# Designing a minibinder against a cyanobacterial DUF4253 protein

The target was a DUF4253 domain-containing protein from Cyanophyceae.

Target sequence: MMKHMDLNQAFNQIRTLGTNGINCDVTTENIIERLSTWSKNFEFDVLEIDYATVKLAFKTMPKELRKFCEEVYEFCPDTIDQGYGCLMDLIEIAEAHGQQIPPENLELMEGLDPDSDDFGLEVMQRDLLRTKTLTLWWD

Starting binder sequence: MRRRRRRYRDLLEFAFEIVLEIRKEKKGGITEKDLLKFYRKYTGKNPDDYPSFIKLFNFILSYLALDEN

Folding the sequences together gives this model.
Amino acid sequence: MMKHMDLNQAFNQIRTLGTNGINCDVTTENIIERLSTWSKNFEFDVLEIDYATVKLAFKTMPKELRKFCEEVYEFCPDTIDQGYGCLMDLIEIAEAHGQQIPPENLELMEGLDPDSDDFGLEVMQRDLLRTKTLTLWWD
Amino acid sequence: MRRRRRRYRDLLEFAFEIVLEIRKEKKGGITEKDLLKFYRKYTGKNPDDYPSFIKLFNFILSYLALDEN
């Protein structure tokens, strides 16, 4: 059972664990500062904190969602490079192995060019609106 | 350290194949212990980067139907 944390509880946990993305030059303090700044612009809970992971649940969405997604990509490149930007690769692999693709996941890519530089950002934007969650992860 | 898209796709496919092998042997939810057990079975060693490998499996499990049919 996952615990929702208020922001102060989340900051304490992040400091205690030393959550960071040092392989991507993101420090524990960088994460706390980013979450603090975001909290001034929209409301969210923290659902999960691990040594290199933070998961958020949106109560309100950022006003300019596409710009927010660009900020997320700059701060946490793996959200796109090892996530949303690779969704077509995953689906191709699944189809090659005869696995069924849920229609709701095909909809995330509807009308998009998988070779476009914007593909991952578009998929992120669509999935954030659908799930109201964001996982930050550094390799 | 830079990421390689082609290398990532190969790793993603390998992780996907492990998920399929687990489904052949086990019904129900796939756990972290299942993932590590089968990874060791097919490679003979532990993953070098446990957090990255677990996240590959979570990515796979988040977007595919785990249909028993």

All structures and binding effects described here come from computation rather than experiment.

## 1. E17H/L20N/D49Y

The mutant E17H/L20N/D49Y was predicted to bind far worse than the starting design, which remained the incumbent. In binder helix 1, E17 had hydrogen-bonded to target H97 and lain against it, whereas H17 only grazed it. N20 exchanged leucine's packing against target H97 and Q99 for hydrogen bonds. The loop substitution D49Y removed a negative charge near target D139 but made no lasting contact. Poorer packing around H97 may have outweighed the polar gains.

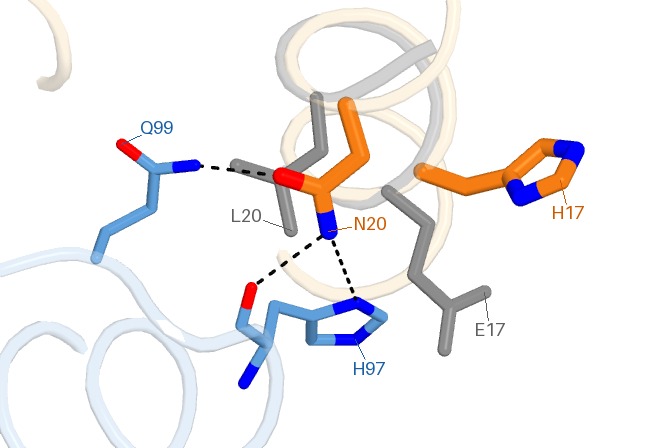
L20N and E17H beside target H97 and Q99, with old side chains in gray, new ones in orange and target residues in blue. In every panel, a dashed line is a polar contact in that particular model; the text counts only contacts that most of the models share.

## 2. Y8N/S52N/K55I

Y8N/S52N/K55I ranked lower than the incumbent. Y8, in helix 1, had packed against target Q82 and C86 and hydrogen-bonded to the Q82 backbone; the shorter asparagine held none of these contacts. In helix 3, N52 touched target D139 without serine's hydrogen bond, and I55 kept lysine's contact with target W137 but not with T53. Any of these losses could have contributed.

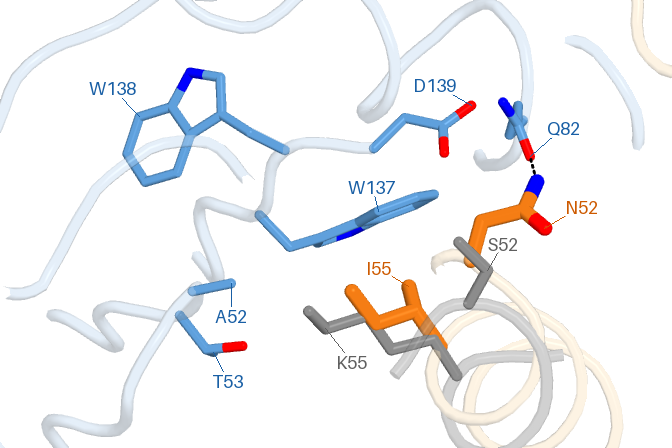
K55I and S52N near target T53, W137 and D139.

## 3. E17D/F59L/I60F

E17D/F59L/I60F was predicted to destabilize the complex severely, and no reliable binding pose emerged. In the incumbent, F59 of helix 3 lay against target G83, C86 and L90, while I60 only brushed L90. The substitutions shrank the engaged side chain, enlarged its neighbor and shortened the helix 1 glutamate that bonded to target H97. Without a pose, their effects could not be traced.

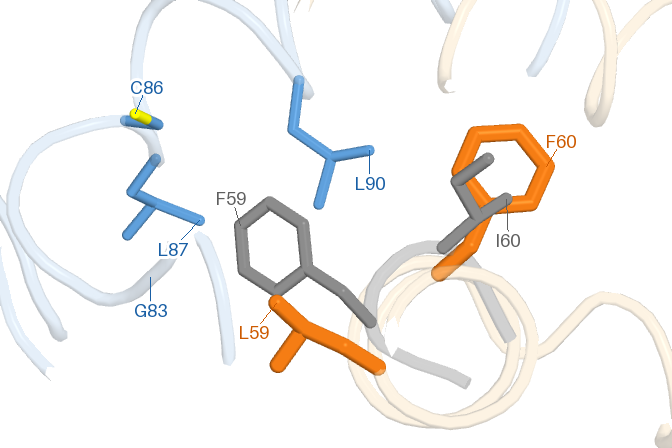
F59L and I60F with target G83, C86, L87 and L90.

## 4. F59V/I60F/S62G

F59V/I60F/S62G, all in helix 3, also ranked far lower and gave no trustworthy pose. Valine is much smaller than phenylalanine, and glycine, replacing a serine that hardly reached target N105, tends to loosen helices. This mutant and the previous one both removed the ring at 59 and added one at 60. The largely nonpolar patch around target L90 may have needed the original arrangement, although neither change was tested alone.

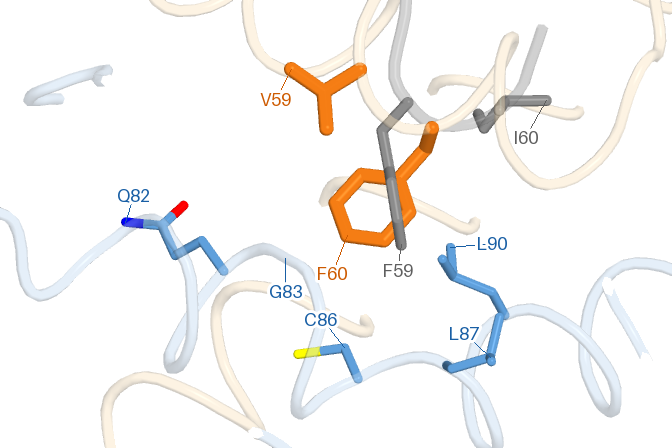
F59V and I60F facing target G83, C86, L87 and L90.

## 5. S52E/S62K/L64M

The helix 3 mutant S52E/S62K/L64M was predicted to bind more tightly and became the incumbent. Where serine had made little contact, the long, positive K62 formed a salt bridge with target D127. M64 retained leucine's packing on target A94 and extended to I101. E52, by contrast, lost the hydrogen bond to target D139 and found no steady partner. The gain therefore probably came from positions 62 and 64, in unknown proportions.

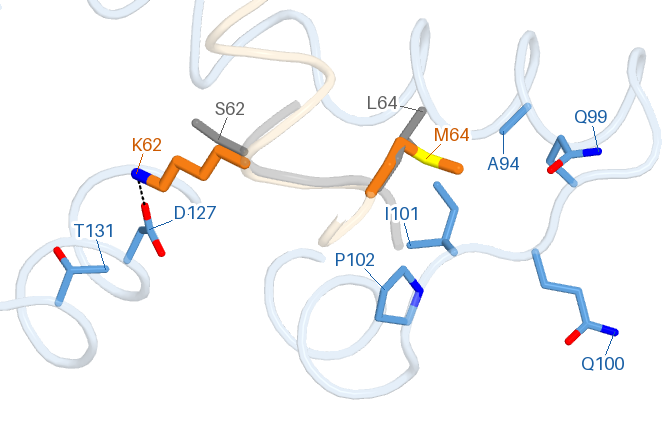
L64M and S62K with target A94, I101 and D127.

## 6. Y8N/K33E/K55M

Y8N/K33E/K55M was expected to leave affinity essentially unchanged, and the incumbent was retained. N8 touched target Q82 but lost tyrosine's backbone hydrogen bond and its contact with C86. M55 stayed against target W137 while giving up lysine's hydrogen bond to T53. Position 33, in helix 2, made no persistent target contact with either charge. The lost interactions were apparently dispensable here, or were offset in ways the contacts did not show.

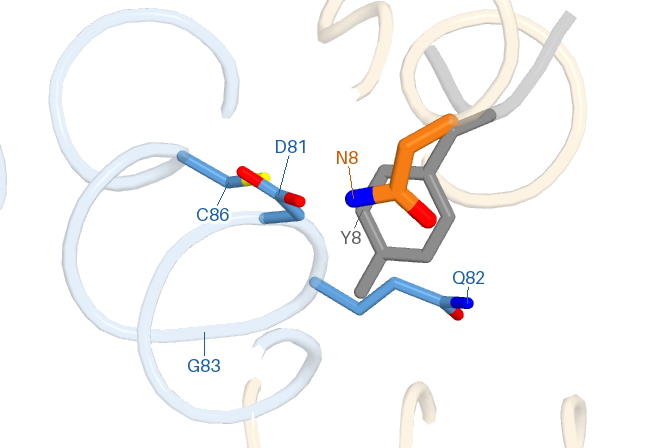
Y8N beside target D81, Q82, G83 and C86.

## 7. R9I/L12Y/E13Y

A large reduction in affinity was expected for the helix 1 mutant R9I/L12Y/E13Y. R9 had formed salt bridges with target D89 and E92, whereas uncharged I9 could only rest against D89. L12 had fitted against target D89, L90 and I93; the bulkier tyrosine instead contacted C86 and the Q82 backbone. Y13 preserved glutamate's packing on target I93 and H97. Lost charge pairing and lost leucine packing were the likeliest causes.

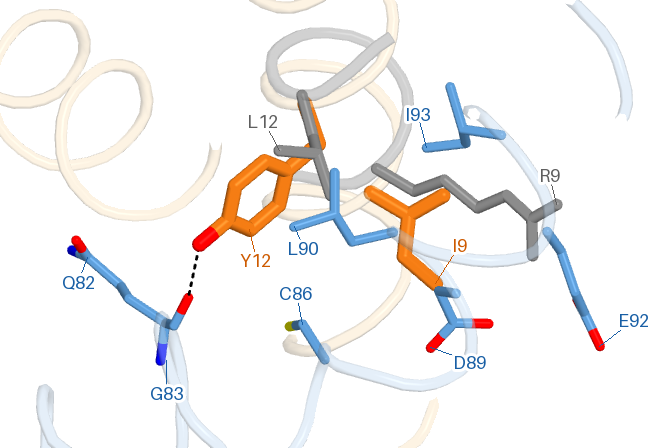
L12Y and R9I among target Q82, C86, D89, L90, E92 and I93.

## 8. E52R/K55M/Y63M

E52R/K55M/Y63M, in helix 3, was predicted to stabilize the complex and replaced the incumbent. Unlike the unengaged glutamate, R52 complemented the acidic end of the target, forming a salt bridge with D139 and packing against W137. M55 traded the hydrogen bond to target T53 for contact with T135 and kept W137.

M63 gave up tyrosine's hydrogen bond to target D127, but its flexible, nonpolar chain added L90 to its contacts with L87, N105 and L108. Its backbone hydrogen bond to N105 persisted. The charge reversal at 52 was an attractive explanation, though the methionines may have shared the credit.

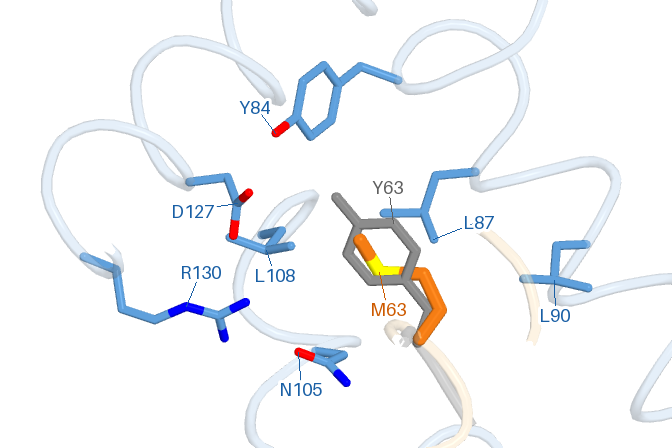
Y63M with target L87, L90, N105, L108 and D127.

## 9. R4K/D48H/P51K

The mutant R4K/D48H/P51K was predicted to bind worse than the new incumbent. In helix 1, R4 had formed a salt bridge with target D78, and lysine paired with D81 instead. Loop position 48 stayed free of steady contacts. P51, early in helix 3, had rested on target A52, whereas K51 only skimmed W137 and D139. Binder Y8 also lost its hold on target C86 and the Q82 backbone, so the penalty may have been partly indirect.

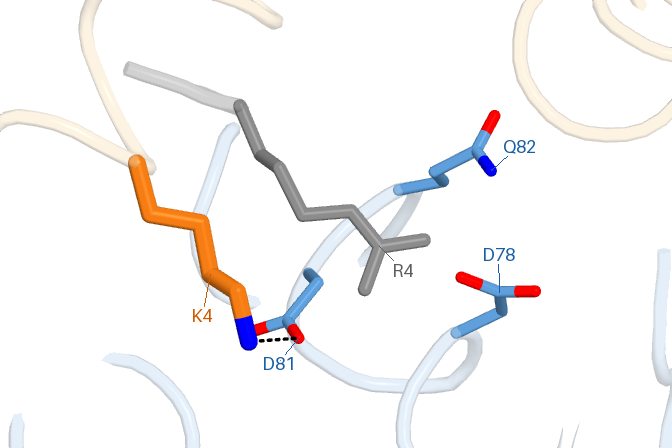
R4K near target D78, D81 and Q82.

## 10. D48H/L56F/A65G

D48H/L56F/A65G was expected to reduce affinity. In helix 3, phenylalanine reached target Q82 and C86, where L56 had made no stable contact. Binder Y8, however, lost C86 and its hydrogen bond to the Q82 backbone, suggesting that the two rings competed for one surface. The loop substitutions changed little: H48 remained unengaged, and G65, like alanine, lay at the fringe of target P102 and N105.

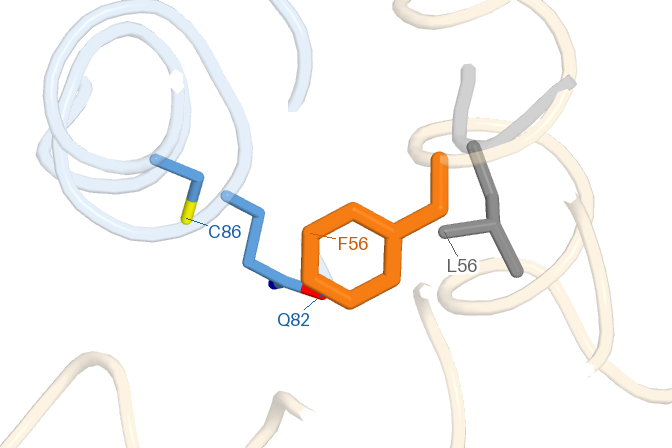
L56F against target Q82 and C86.

## 11. Y8N/L20M/D48H

Y8N/L20M/D48H ranked about level with the incumbent, which was kept. N8 replaced the tyrosine's contacts with a hydrogen bond to the backbone of target D81. M20 held target Q99 but released H97, and H48 again found no partner. Meanwhile, binder M55 gained packing against target D78, Q82 and W138, which may have compensated for the losses.

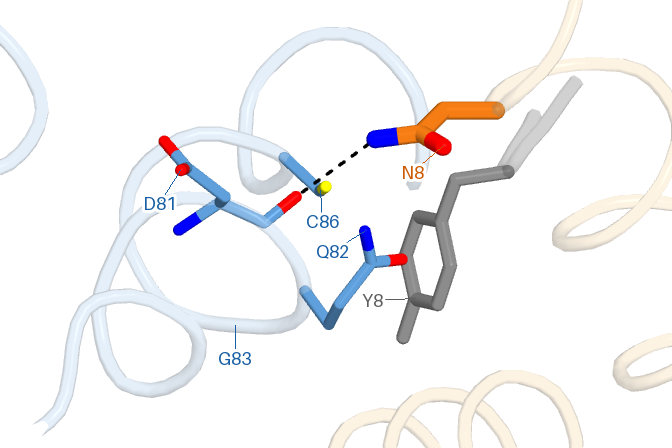
Y8N with target D81, Q82, G83 and C86.

## 12. Y8N/P51K/N69Q

Weaker binding was predicted for Y8N/P51K/N69Q. Neither N8 nor K51 made a lasting contact, so the interactions of tyrosine with target Q82 and C86, and of proline with target A52, went unreplaced. The binder's terminal residue 69 was unengaged before and after. Binder R52 also slipped off target W137, and M55 off T135. Because Y8N had been tolerated in two other mutants, suspicion fell more on P51K.

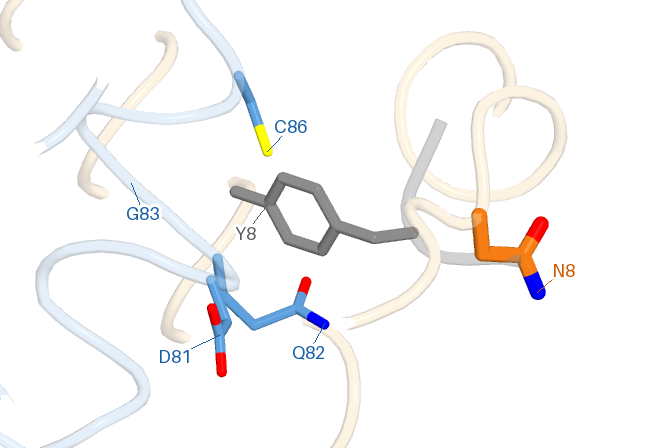
Y8N near target D81, Q82, G83 and C86.

## 13. P51K/L56F/A65G

P51K/L56F/A65G ranked below the incumbent. K51 gave up target A52 for a marginal approach to D139, and G65 only brushed target P102. F56 touched target Q82, and binder Y8 again lost C86 and its backbone hydrogen bond. P51K had now appeared in three lower-ranking mutants, consistent with rigid proline helping to position the start of helix 3. L56F/A65G, however, had also accompanied a decline without it.

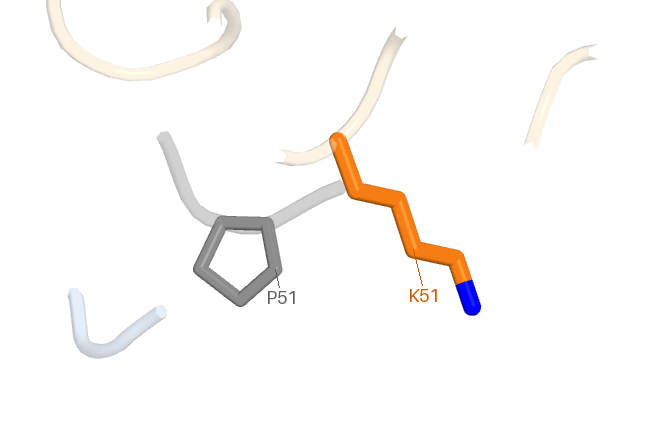
P51K, with the old binder superimposed on the new pose and no target residue near enough to draw.

## 14. R9E/F16I/E17L

The helix 1 mutant R9E/F16I/E17L was predicted to bind far more weakly. E9 replaced arginine's salt bridges with a negative charge beside target D89. F16 had spread across target L90, I93, A94, H97 and Q99, but the smaller isoleucine reached only I93. L17 touched target H97 yet could not supply glutamate's hydrogen bond. Charge repulsion and the loss of broad aromatic packing plausibly acted together.

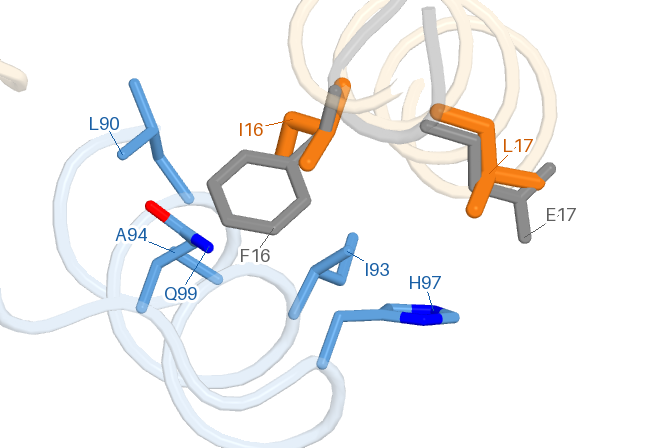
F16I and E17L along target L90, I93, A94, H97 and Q99.

## 15. R9F/E13R/E17N

R9F/E13R/E17N, also in helix 1, was predicted to destabilize the complex. F9 packed against target D89 and I93 but could not form salt bridges. R13 kept target I93 and lost H97, while N17 hydrogen-bonded to H97 without glutamate's packing. Binder Y8 lost contacts as well. Every replacement of R9 had accompanied a decline, suggesting that this acidic patch preferred a positive partner.

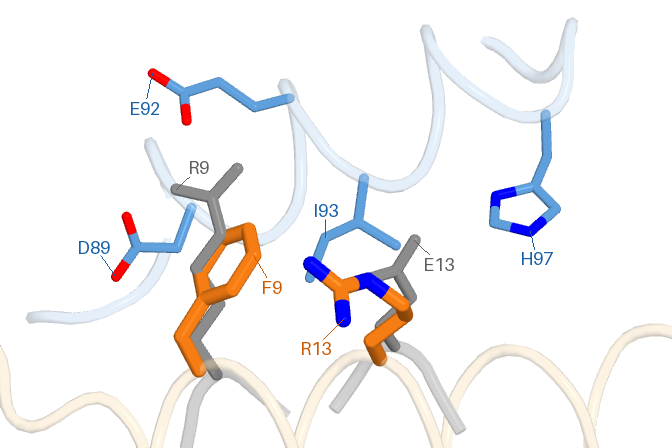
R9F and E13R beside target D89, E92, I93 and H97.

## 16. M1N/Y8T/E13I

M1N/Y8T/E13I was predicted to bind worse, leaving the incumbent in place. At the binder's N terminus, asparagine lost methionine's packing against target Y73. T8 touched target Q82 but lacked tyrosine's hydrogen bond and reach to C86. I13 held target I93 but not H97. Each substitution shortened a side chain and shed contact, so the penalty may have been cumulative.

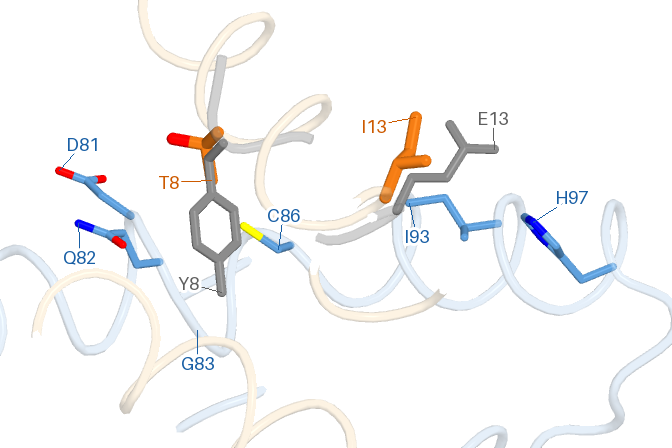
Y8T and E13I with target Q82, C86, I93 and H97.

## What the predictions favored

The best design was mutant 8, which ranked far higher than the start and had a confidently modeled interface. It carried S52R/K55M/S62K/Y63M/L64M, all in helix 3.

Final binder sequence: MRRRRRRYRDLLEFAFEIVLEIRKEKKGGITEKDLLKFYRKYTGKNPDDYPRFIMLFNFILKMMALDEN

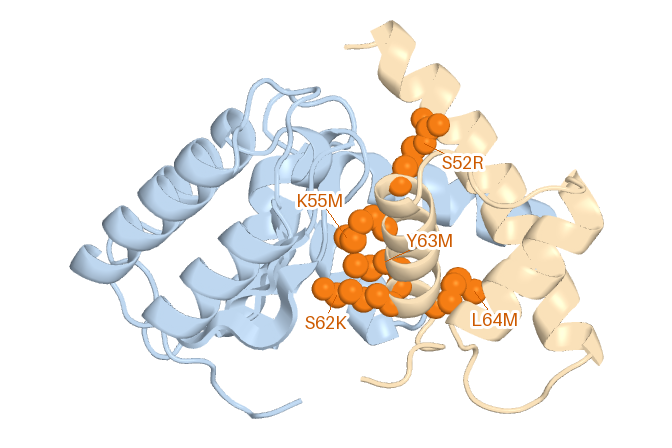
The final complex, with the target in pale blue, the binder in pale orange and side chains that differ from the start as orange spheres.

Because substitutions came in groups, preferences at single positions remained inferences. The predictions favored a nonpolar core around target L87, L90, I93 and A94, covered by a leucine at binder position 12, aromatic rings at 16 and 59, and methionine at 63. Further methionines at 55 and 64 reached target W137 and I101. Around this core, long positive side chains suited the target's acidic groups: binder R9 paired with D89 and E92, R52 with D139, K62 with D127 and R4 with D78. Target H97 was best served by binder E13, E17 and L20, which combined packing with a hydrogen bond from E17. Binder Y8 made good contacts but was sometimes replaceable.

The predictions argued against removing or reversing the charge at binder position 9, shrinking F16 or F59, replacing E17, putting lysine in place of P51, or adding aromatic bulk at 12, 56 or 60.